The target is a bacterial CYTH domain-containing protein.

Target sequence: MATEVERKFLVATDAWRAGAQGARYCQGYIDTSDDTTVRIRIAGEEAFITVKGPTSGITRAEFEYPIPLEDAQAMLRDLCRQPLILKTRYDVPYGGKTWSVDVFGAENSGLVLAEIELDHPAEQVDLPPWVGQEVTHDPRYRNSALSSEPIPRPEHA

Starting nanobody sequence: QVQLQESGGGLVQAGGSLRLSCAASGRDFSILGSGWYRQAPGKEREFVATIIDGRIPNYADSVKGRFTISRDNAKNTVYLQMNSLKPEDTAVYYCAALVIEPNPATGRLRLAYYWGQGTQVTVSS

Folding the sequences together gives this model.
């Protein structure tokens, strides 16, 4: 069990891309009756089930467990709401920290988001020049929301 | 390793139809999902359609009602039936597959994403 503290941004330019190698992610969400999320994710050779509680500020309770990849495949196929989230995640060092840059595909093609995990909610963060608008508190940019209400191609704003 | 081979592209007059095929070949793999993307000259690659095993297909708005994606799971082949074609549909069409396969170095299952080389579709007025 852990508490997740993160901030999320739209990506404004592609300056982060030089030399970065990404990992392919496929994930889906099992419907719940409240703001709790149940996520099934395959990332490279690993698979996980993740339960996240409701967000409080920029924090959420998180319970994450490795699961067999074959089970994740079956859950994504049979239990998760469609469409699934397809994205490539890049680890991008900046300012002594590692940023996650997610490049979305399929129904969310054209969307690129950056996230930074923090040790403390009030921690100051040196923002890279390639980030744009902060969307930490916009629920439309949660991955669980993107699975049901995609936001493809930012130019359609 | 998995290879994807597209076929069925070509030149067609507006209003016509084409059927694209994408066959996946290789060893010890299963396909979690398949899709079609397209790239017109001077444009970014864009999503066209996806299908996940046992699920309803999803389409880009620009092709709904005209295109149909389908799969023959036994043959590891995905199809894109394209009807009522318009000059705006002219593009290189790429199939993509999301695959579960053994990592040849470790033997552990992994998620892998493969692209075909693309097939040209040209719709003349």
């Amino acid at each position: 069990m852990a508490t997740e503290v993160e901030r999320k941004f739209l990506v404004a330019t592609d300056a982060w891309r030089a030399g970065a190698q990404g990992a392919r992610y496929c994930q889906g969400y099992i419907d719940t009756s409240d703001d709790t999320t149940v996520r099934i994710r395959i990332a490279g050779e690993e698979a996980f089930i993740t339960v996240k509680g409701p967000t409080s500020g920029i924090t959420r309770a998180e319970f994450e467990y490795p699961i067999p990849l074959e089970d994740a495949q079956a859950m994504l196929r049979d239990l998760c709401r469609q469409p699934l989230i397809l994205k490539t995640r890049y680890d991008v060092p900046y300012g002594g920290k590692t940023w996650s840059v997610d490049v979305f595909g399929a129904e969310n093609s054209g969307l690129v988001l950056a996230e930074i995990e923090l040790d403390h909610p009030a921690e100051q963060v040196d923002l890279p020049p390639w980030v744009g608008q902060e969307v930490t508190h916009d629920p439309r940019y949660r991955n669980s929301a993107l699975s049901s209400e995609p936001i493809p191609r930012p130019e359609h704003a | 390793q998995v290879q994807l081979q597209e076929s069925g592209g070509g030149l067609v007059q507006a209003g016509g139809s084409l059927r694209l095929s994408c066959a996946a070949s290789g060893r010890d793999f299963s396909i979690l999902g398949s899709g079609w993307y397209r790239q017109a000259p001077g444009k970014e690659r864009e999503f066209v359609a996806t299908i996940i095993d046992g699920r309803i297909p999803n389409y880009a708005d620009s092709v709904k009602g005209r295109f149909t994606i389908s799969r023959d799971n036994a043959k590891n082949t995905v199809y894109l039936q394209m009807n009522s074609l318009k000059p705006e549909d002219t593009a290189v069409y790429y199939c993509a597959a999301l695959v579960i396969e053994p990592n040849p170095a470790t033997g552990r299952l992994r998620l892998a994403y493969y692209w075909g080389q693309g097939t040209q579709v040209t719709v003349s007025s």

All structures here, and each mutation's effect on binding, are computed rather than measured.

## Step 1: R55Y and R108F

In the starting nanobody, the first reference, CDR2 residue R55 hydrogen-bonds to the target backbone at R77, D78 and C80, while CDR3 residue R108 forms a salt bridge with target E45. Making both aromatic is predicted to weaken binding. No reliable bound structure emerges; losing polar contacts may be responsible, but neither mutation can be singled out.

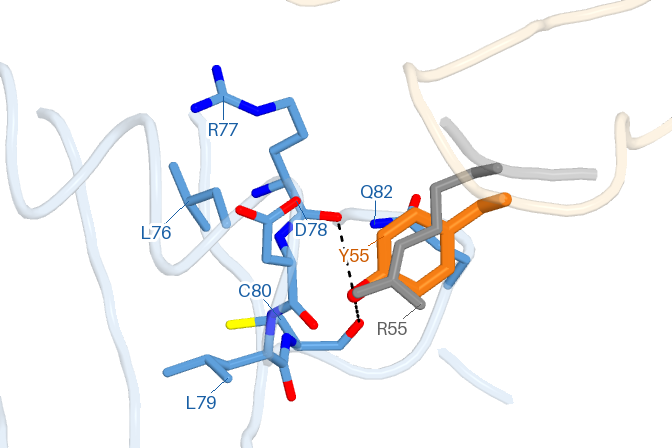
R55Y beside target R77, D78, C80 and Q82, with the old side chain gray, the new one orange and target residues blue. Each close-up shows one of several predicted models, with close polar atoms joined by dashes; the text goes by what most predictions agree on, which may be fewer bonds.

## Step 2: N103K

Lysine replaces CDR3 residue N103, which hydrogen-bonds to target E45. Predicted affinity decreases, and the binder's placement becomes uncertain. Although its charge complements glutamate, lysine may be too long for this spot.

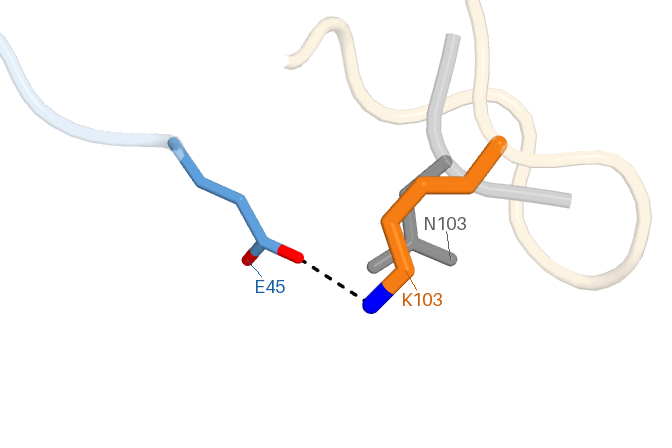
N103K next to target E45.

## Step 3: T50N

T50 in CDR2, a hydrogen-bond partner of target E107, becomes asparagine. The variant ranks lower and yields no dependable complex. Possibly the amide cannot reproduce the geometry of the threonine hydroxyl.

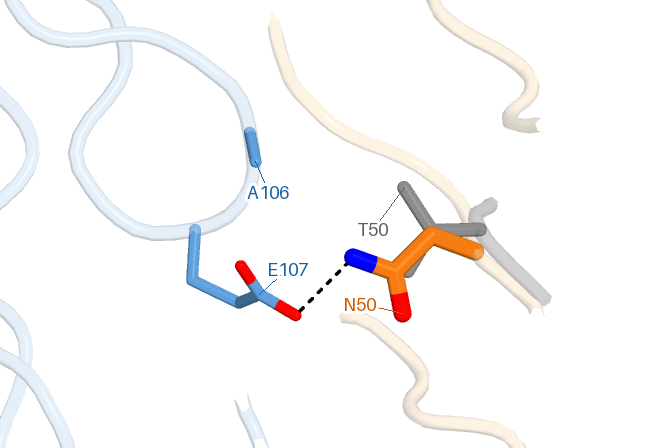
T50N with target A106 and E107.

## Step 4: L32Y and I52H

L32 in CDR1 rests against target C26 and L76, and I52 in CDR2 against Q82 and L84. Introducing tyrosine and histidine together is expected to hurt. The new contacts are unresolved, but one or both polar rings may fit these largely nonpolar surfaces poorly.

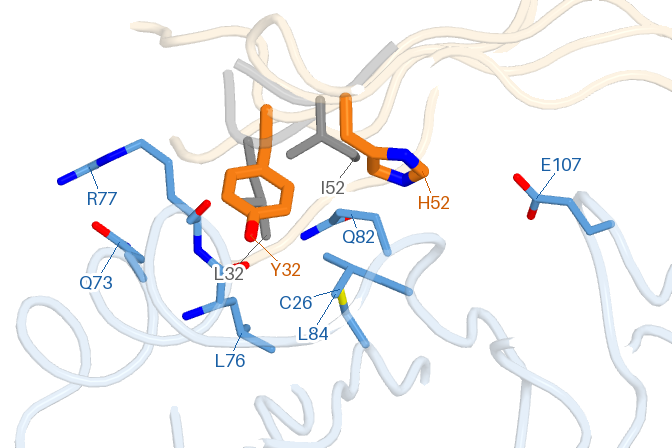
L32Y and I52H among target C26, L76, Q82 and L84.

## Step 5: L111I

L111 in CDR3 lies against target R24, Y25, C26 and I42, and its backbone hydrogen-bonds to that of G44. Switching to isoleucine is predicted to be damaging, with no trustworthy binding geometry. Branching nearer the backbone may disturb a snug fit. The starting design remains the reference.

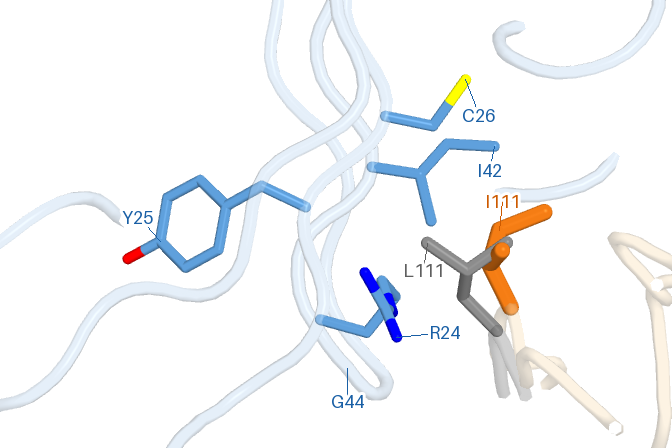
L111I overlaid on the reference, near target R24, Y25, C26, I42 and G44.

## Step 6: L98N

L98 in CDR3, which contacts target C26 and L86, becomes asparagine. Predicted affinity increases, and the variant becomes the reference. N98 hydrogen-bonds to target R24, while binder I52 loses contact with Q82. The new bond plausibly outweighs the lost packing.

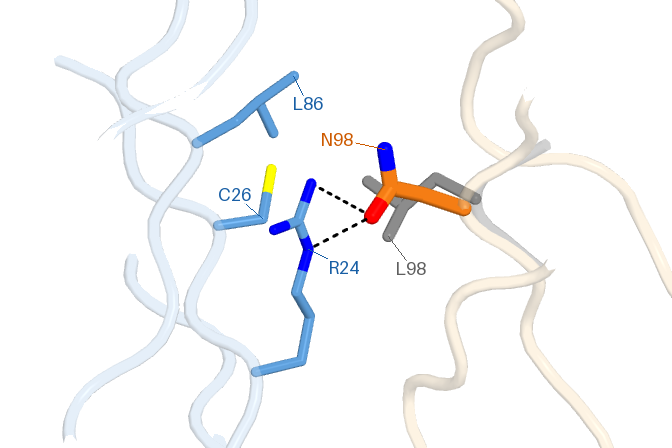
L98N with target R24, C26 and L86.

## Step 7: Y113E

Glutamate replaces CDR3 residue Y113, which leans on target R24. This is predicted to strengthen binding greatly and is carried forward. E113 keeps the packing and adds a salt bridge to R24. Charge pairing probably explains the gain, which comes even though binder D53 loses its packing and salt bridge with target R77.

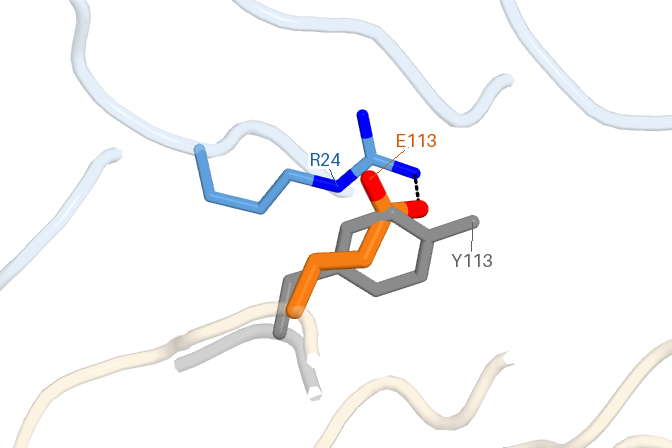
Y113E beside target R24.

## Step 8: I100R

I100 in CDR3 sits against target helix residues L69 and Q73. With arginine here, the design ranks far lower and cannot be placed confidently. A long, charged side chain likely suits this patch less than a compact hydrophobic one.

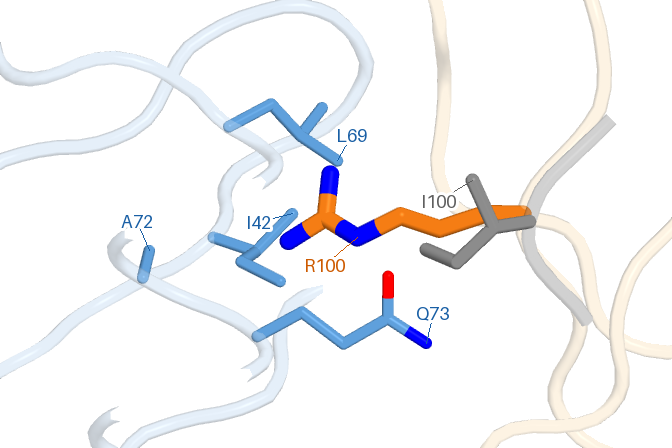
I100R superimposed on the reference, near target I42, L69, A72 and Q73.

## Step 9: R55L

Binder R55 now hydrogen-bonds to the backbone of target R77 and C80 and packs against R77 and Q82. Leucine is predicted to be tolerated, but is not adopted. L55 only grazes R77, suggesting that the arginine's hydrogen bonds bring little net benefit.

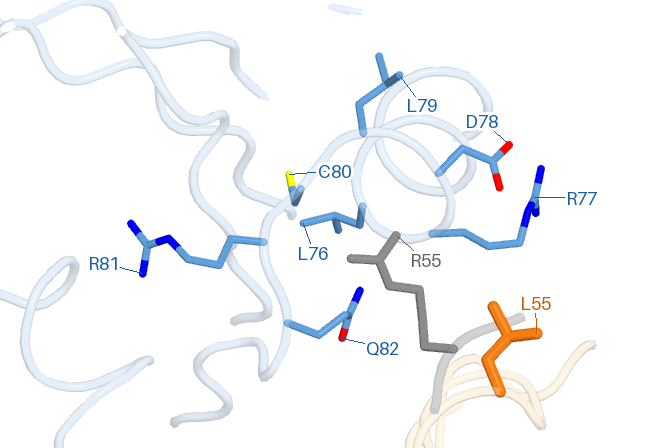
R55L near target R77, C80 and Q82.

## Step 10: E113D

Binder E113, salt-bridged to target R24, is shortened by one methylene group. Predicted affinity decreases sharply. D113 retains both bridge and packing, but binder N98 loses its hydrogen bond to R24. Elsewhere, binder E46 loses a salt bridge to target R153, and binder E44 approaches the like-charged target E155. The shorter side chain may shift the whole nanobody, at a cost that new packing by its I52 and D53 does not repay.

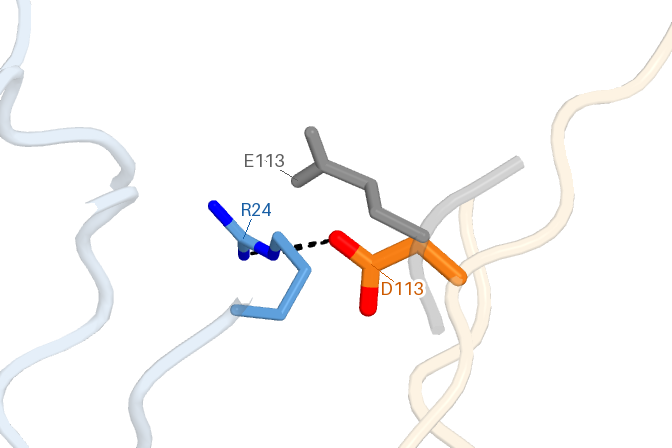
E113D beside target R24.

## Step 11: R55E and T106Y

Binder R55 bonds to the target backbone at R77 and C80, and CDR3 residue T106 hydrogen-bonds to target E45. Substituting glutamate and tyrosine is predicted to be severely damaging, leaving no reliable complex. Glutamate may repel backbone carbonyls or target D78, and tyrosine may crowd E45, but their effects cannot be separated.

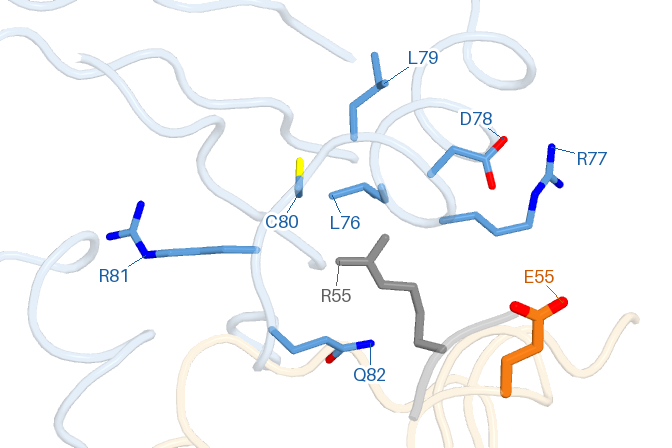
R55E overlaid on the reference, near target R77, D78, C80 and Q82.

## Step 12: I52V

Binder I52, in contact with target L84, is trimmed to valine. The change is predicted to weaken binding. V52 touches both Q82 and L84, so local packing does not explain the result. A small shift might, since binder E46 loses its salt bridge to target R153, and binder N58 its hydrogen bond to E107.

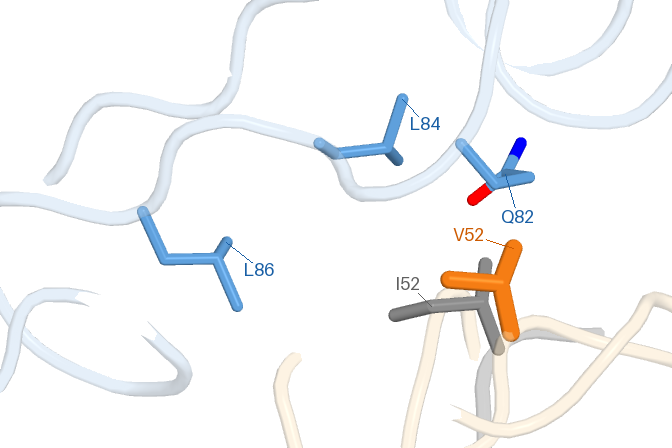
I52V with target Q82, L84 and L86.

## Step 13: G33M and I56P

G33 in CDR1 makes no consistent target contact, and I56 in CDR2 only brushes Q82. Methionine and proline together are predicted to be advantageous, and both enter the reference. M33 packs against target L84 and L86, while P56 remains peripheral. Binder L32 and N98 gain packing with L76 and L86 respectively, and binder T50 loses packing with A106. Methionine covering a hydrophobic patch is a plausible reason, although proline could contribute by stiffening its loop.

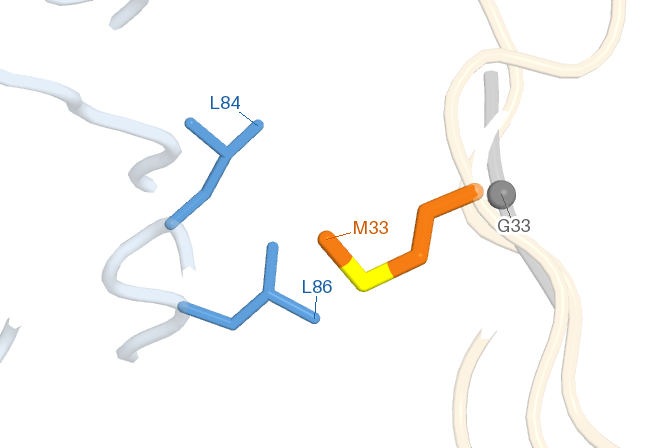
G33M beside target L84 and L86.

## Step 14: N98L and L109K

Binder N98 hydrogen-bonds to target R24 and touches L86, while L109 in CDR3 rests on L69 and E70. The double mutant ranks about level with the reference, which stays. L98 trades the hydrogen bond for packing against C26 and L86, K109 makes only glancing contacts, and binder M33 loses touch with L84. Either both mutations are mild or their effects cancel.

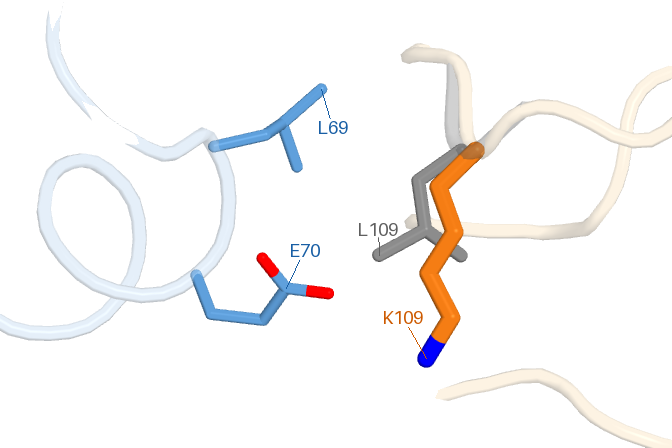
L109K near target L69 and E70.

## Step 15: R55Y and R108Q

Binder R55 engages the target backbone at R77 and C80, and binder R108 pairs with E45. Changing them to tyrosine and glutamine is expected to hurt. Y55 hydrogen-bonds along the backbone from R77 to C80, while Q108 touches E45 without a salt bridge. Binder T106 and N58 lose hydrogen bonds to E45 and Q82 respectively, and binder M33 leaves L86. Since position 55 tolerates leucine, a looser hold on E45 is the likelier cause, though R108Q is not tested alone.

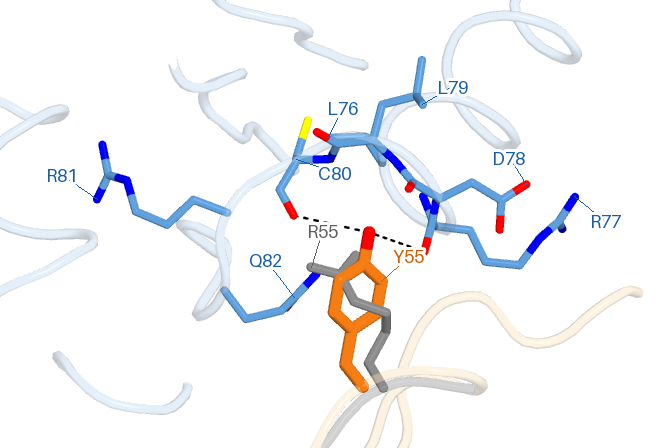
R55Y alongside target R77, D78, L79, C80 and Q82.

## Step 16: N98L and R110W

Binder N98, bonded to target R24, again becomes leucine, while tryptophan replaces CDR3 residue R110, which skims G44, E45 and L69. Predicted affinity is essentially unchanged, and the reference stands. L98 packs against R24, C26 and L86, binder W110 and T106 pack against E45, and binder M33 loses L84. Asparagine's earlier advantage may fade once E113 and M33 are present, but the accompanying mutations leave this uncertain.

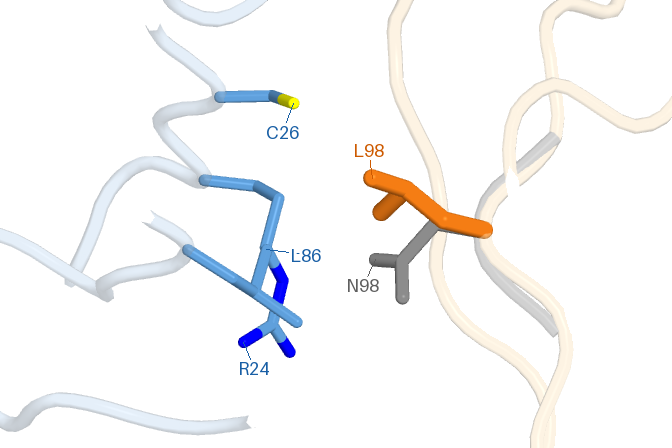
N98L among target R24, C26 and L86.

## Step 17: N58H

N58 in CDR2 hydrogen-bonds to target Q82 and E107. Histidine is predicted to be neutral and is not kept. Its ring lies against Q82, P83 and E107, perhaps making up for the lost hydrogen bonds.

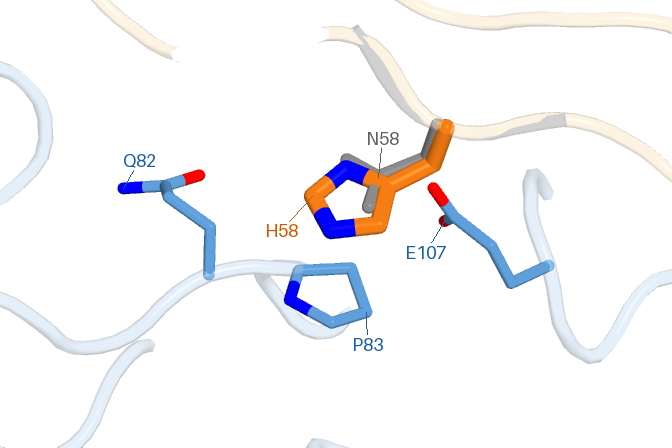
N58H with target Q82, P83 and E107.

## The final design and what the target favors

The best design is the reference from step 13. It carries G33M, I56P, L98N and Y113E, ranks far higher than the start, and has a confidently predicted interface.

Final sequence: QVQLQESGGGLVQAGGSLRLSCAASGRDFSILMSGWYRQAPGKEREFVATIIDGRPPNYADSVKGRFTISRDNAKNTVYLQMNSLKPEDTAVYYCAANVIEPNPATGRLRLAEYWGQGTQVTVSS

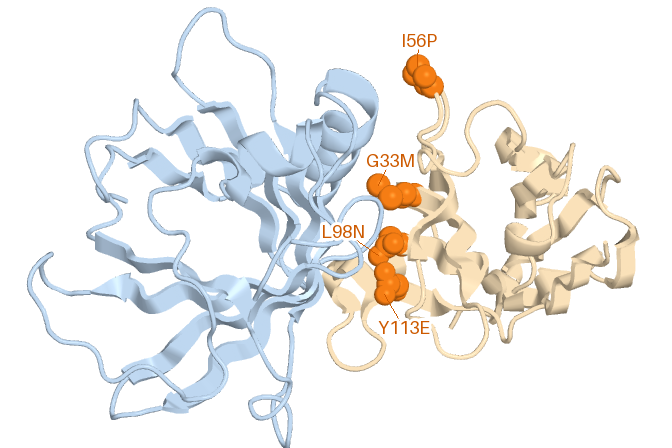
The whole final complex, with the target pale blue, the binder pale orange and side chains that differ from the start as orange spheres.

The predictions most clearly favor glutamate at binder position 113, with the charge and reach to pair with target R24. Asparagine at 98 can engage the same arginine, although leucine is tolerated in later combinations. Hydrophobic packing comes from binder L32, I52, I100 and L111, joined by M33, which is favored together with P56 and covers target L84 and L86. Among polar contacts, the predictions favor keeping binder T50 opposite target E107, and binder N103, T106 and R108 around target E45. The evidence for L32, T106 and R108 comes only from paired mutations.

Binder positions 55 and 58, and possibly 109 and 110, allow some variation. The predictions argue against arginine at 100, lysine at 103, and glutamate at 55 combined with tyrosine at 106. They also disfavor the conservative-looking E113D, L111I, I52V and T50N, which suggests that this target asks for a particular side-chain length and shape as well as matching chemistry.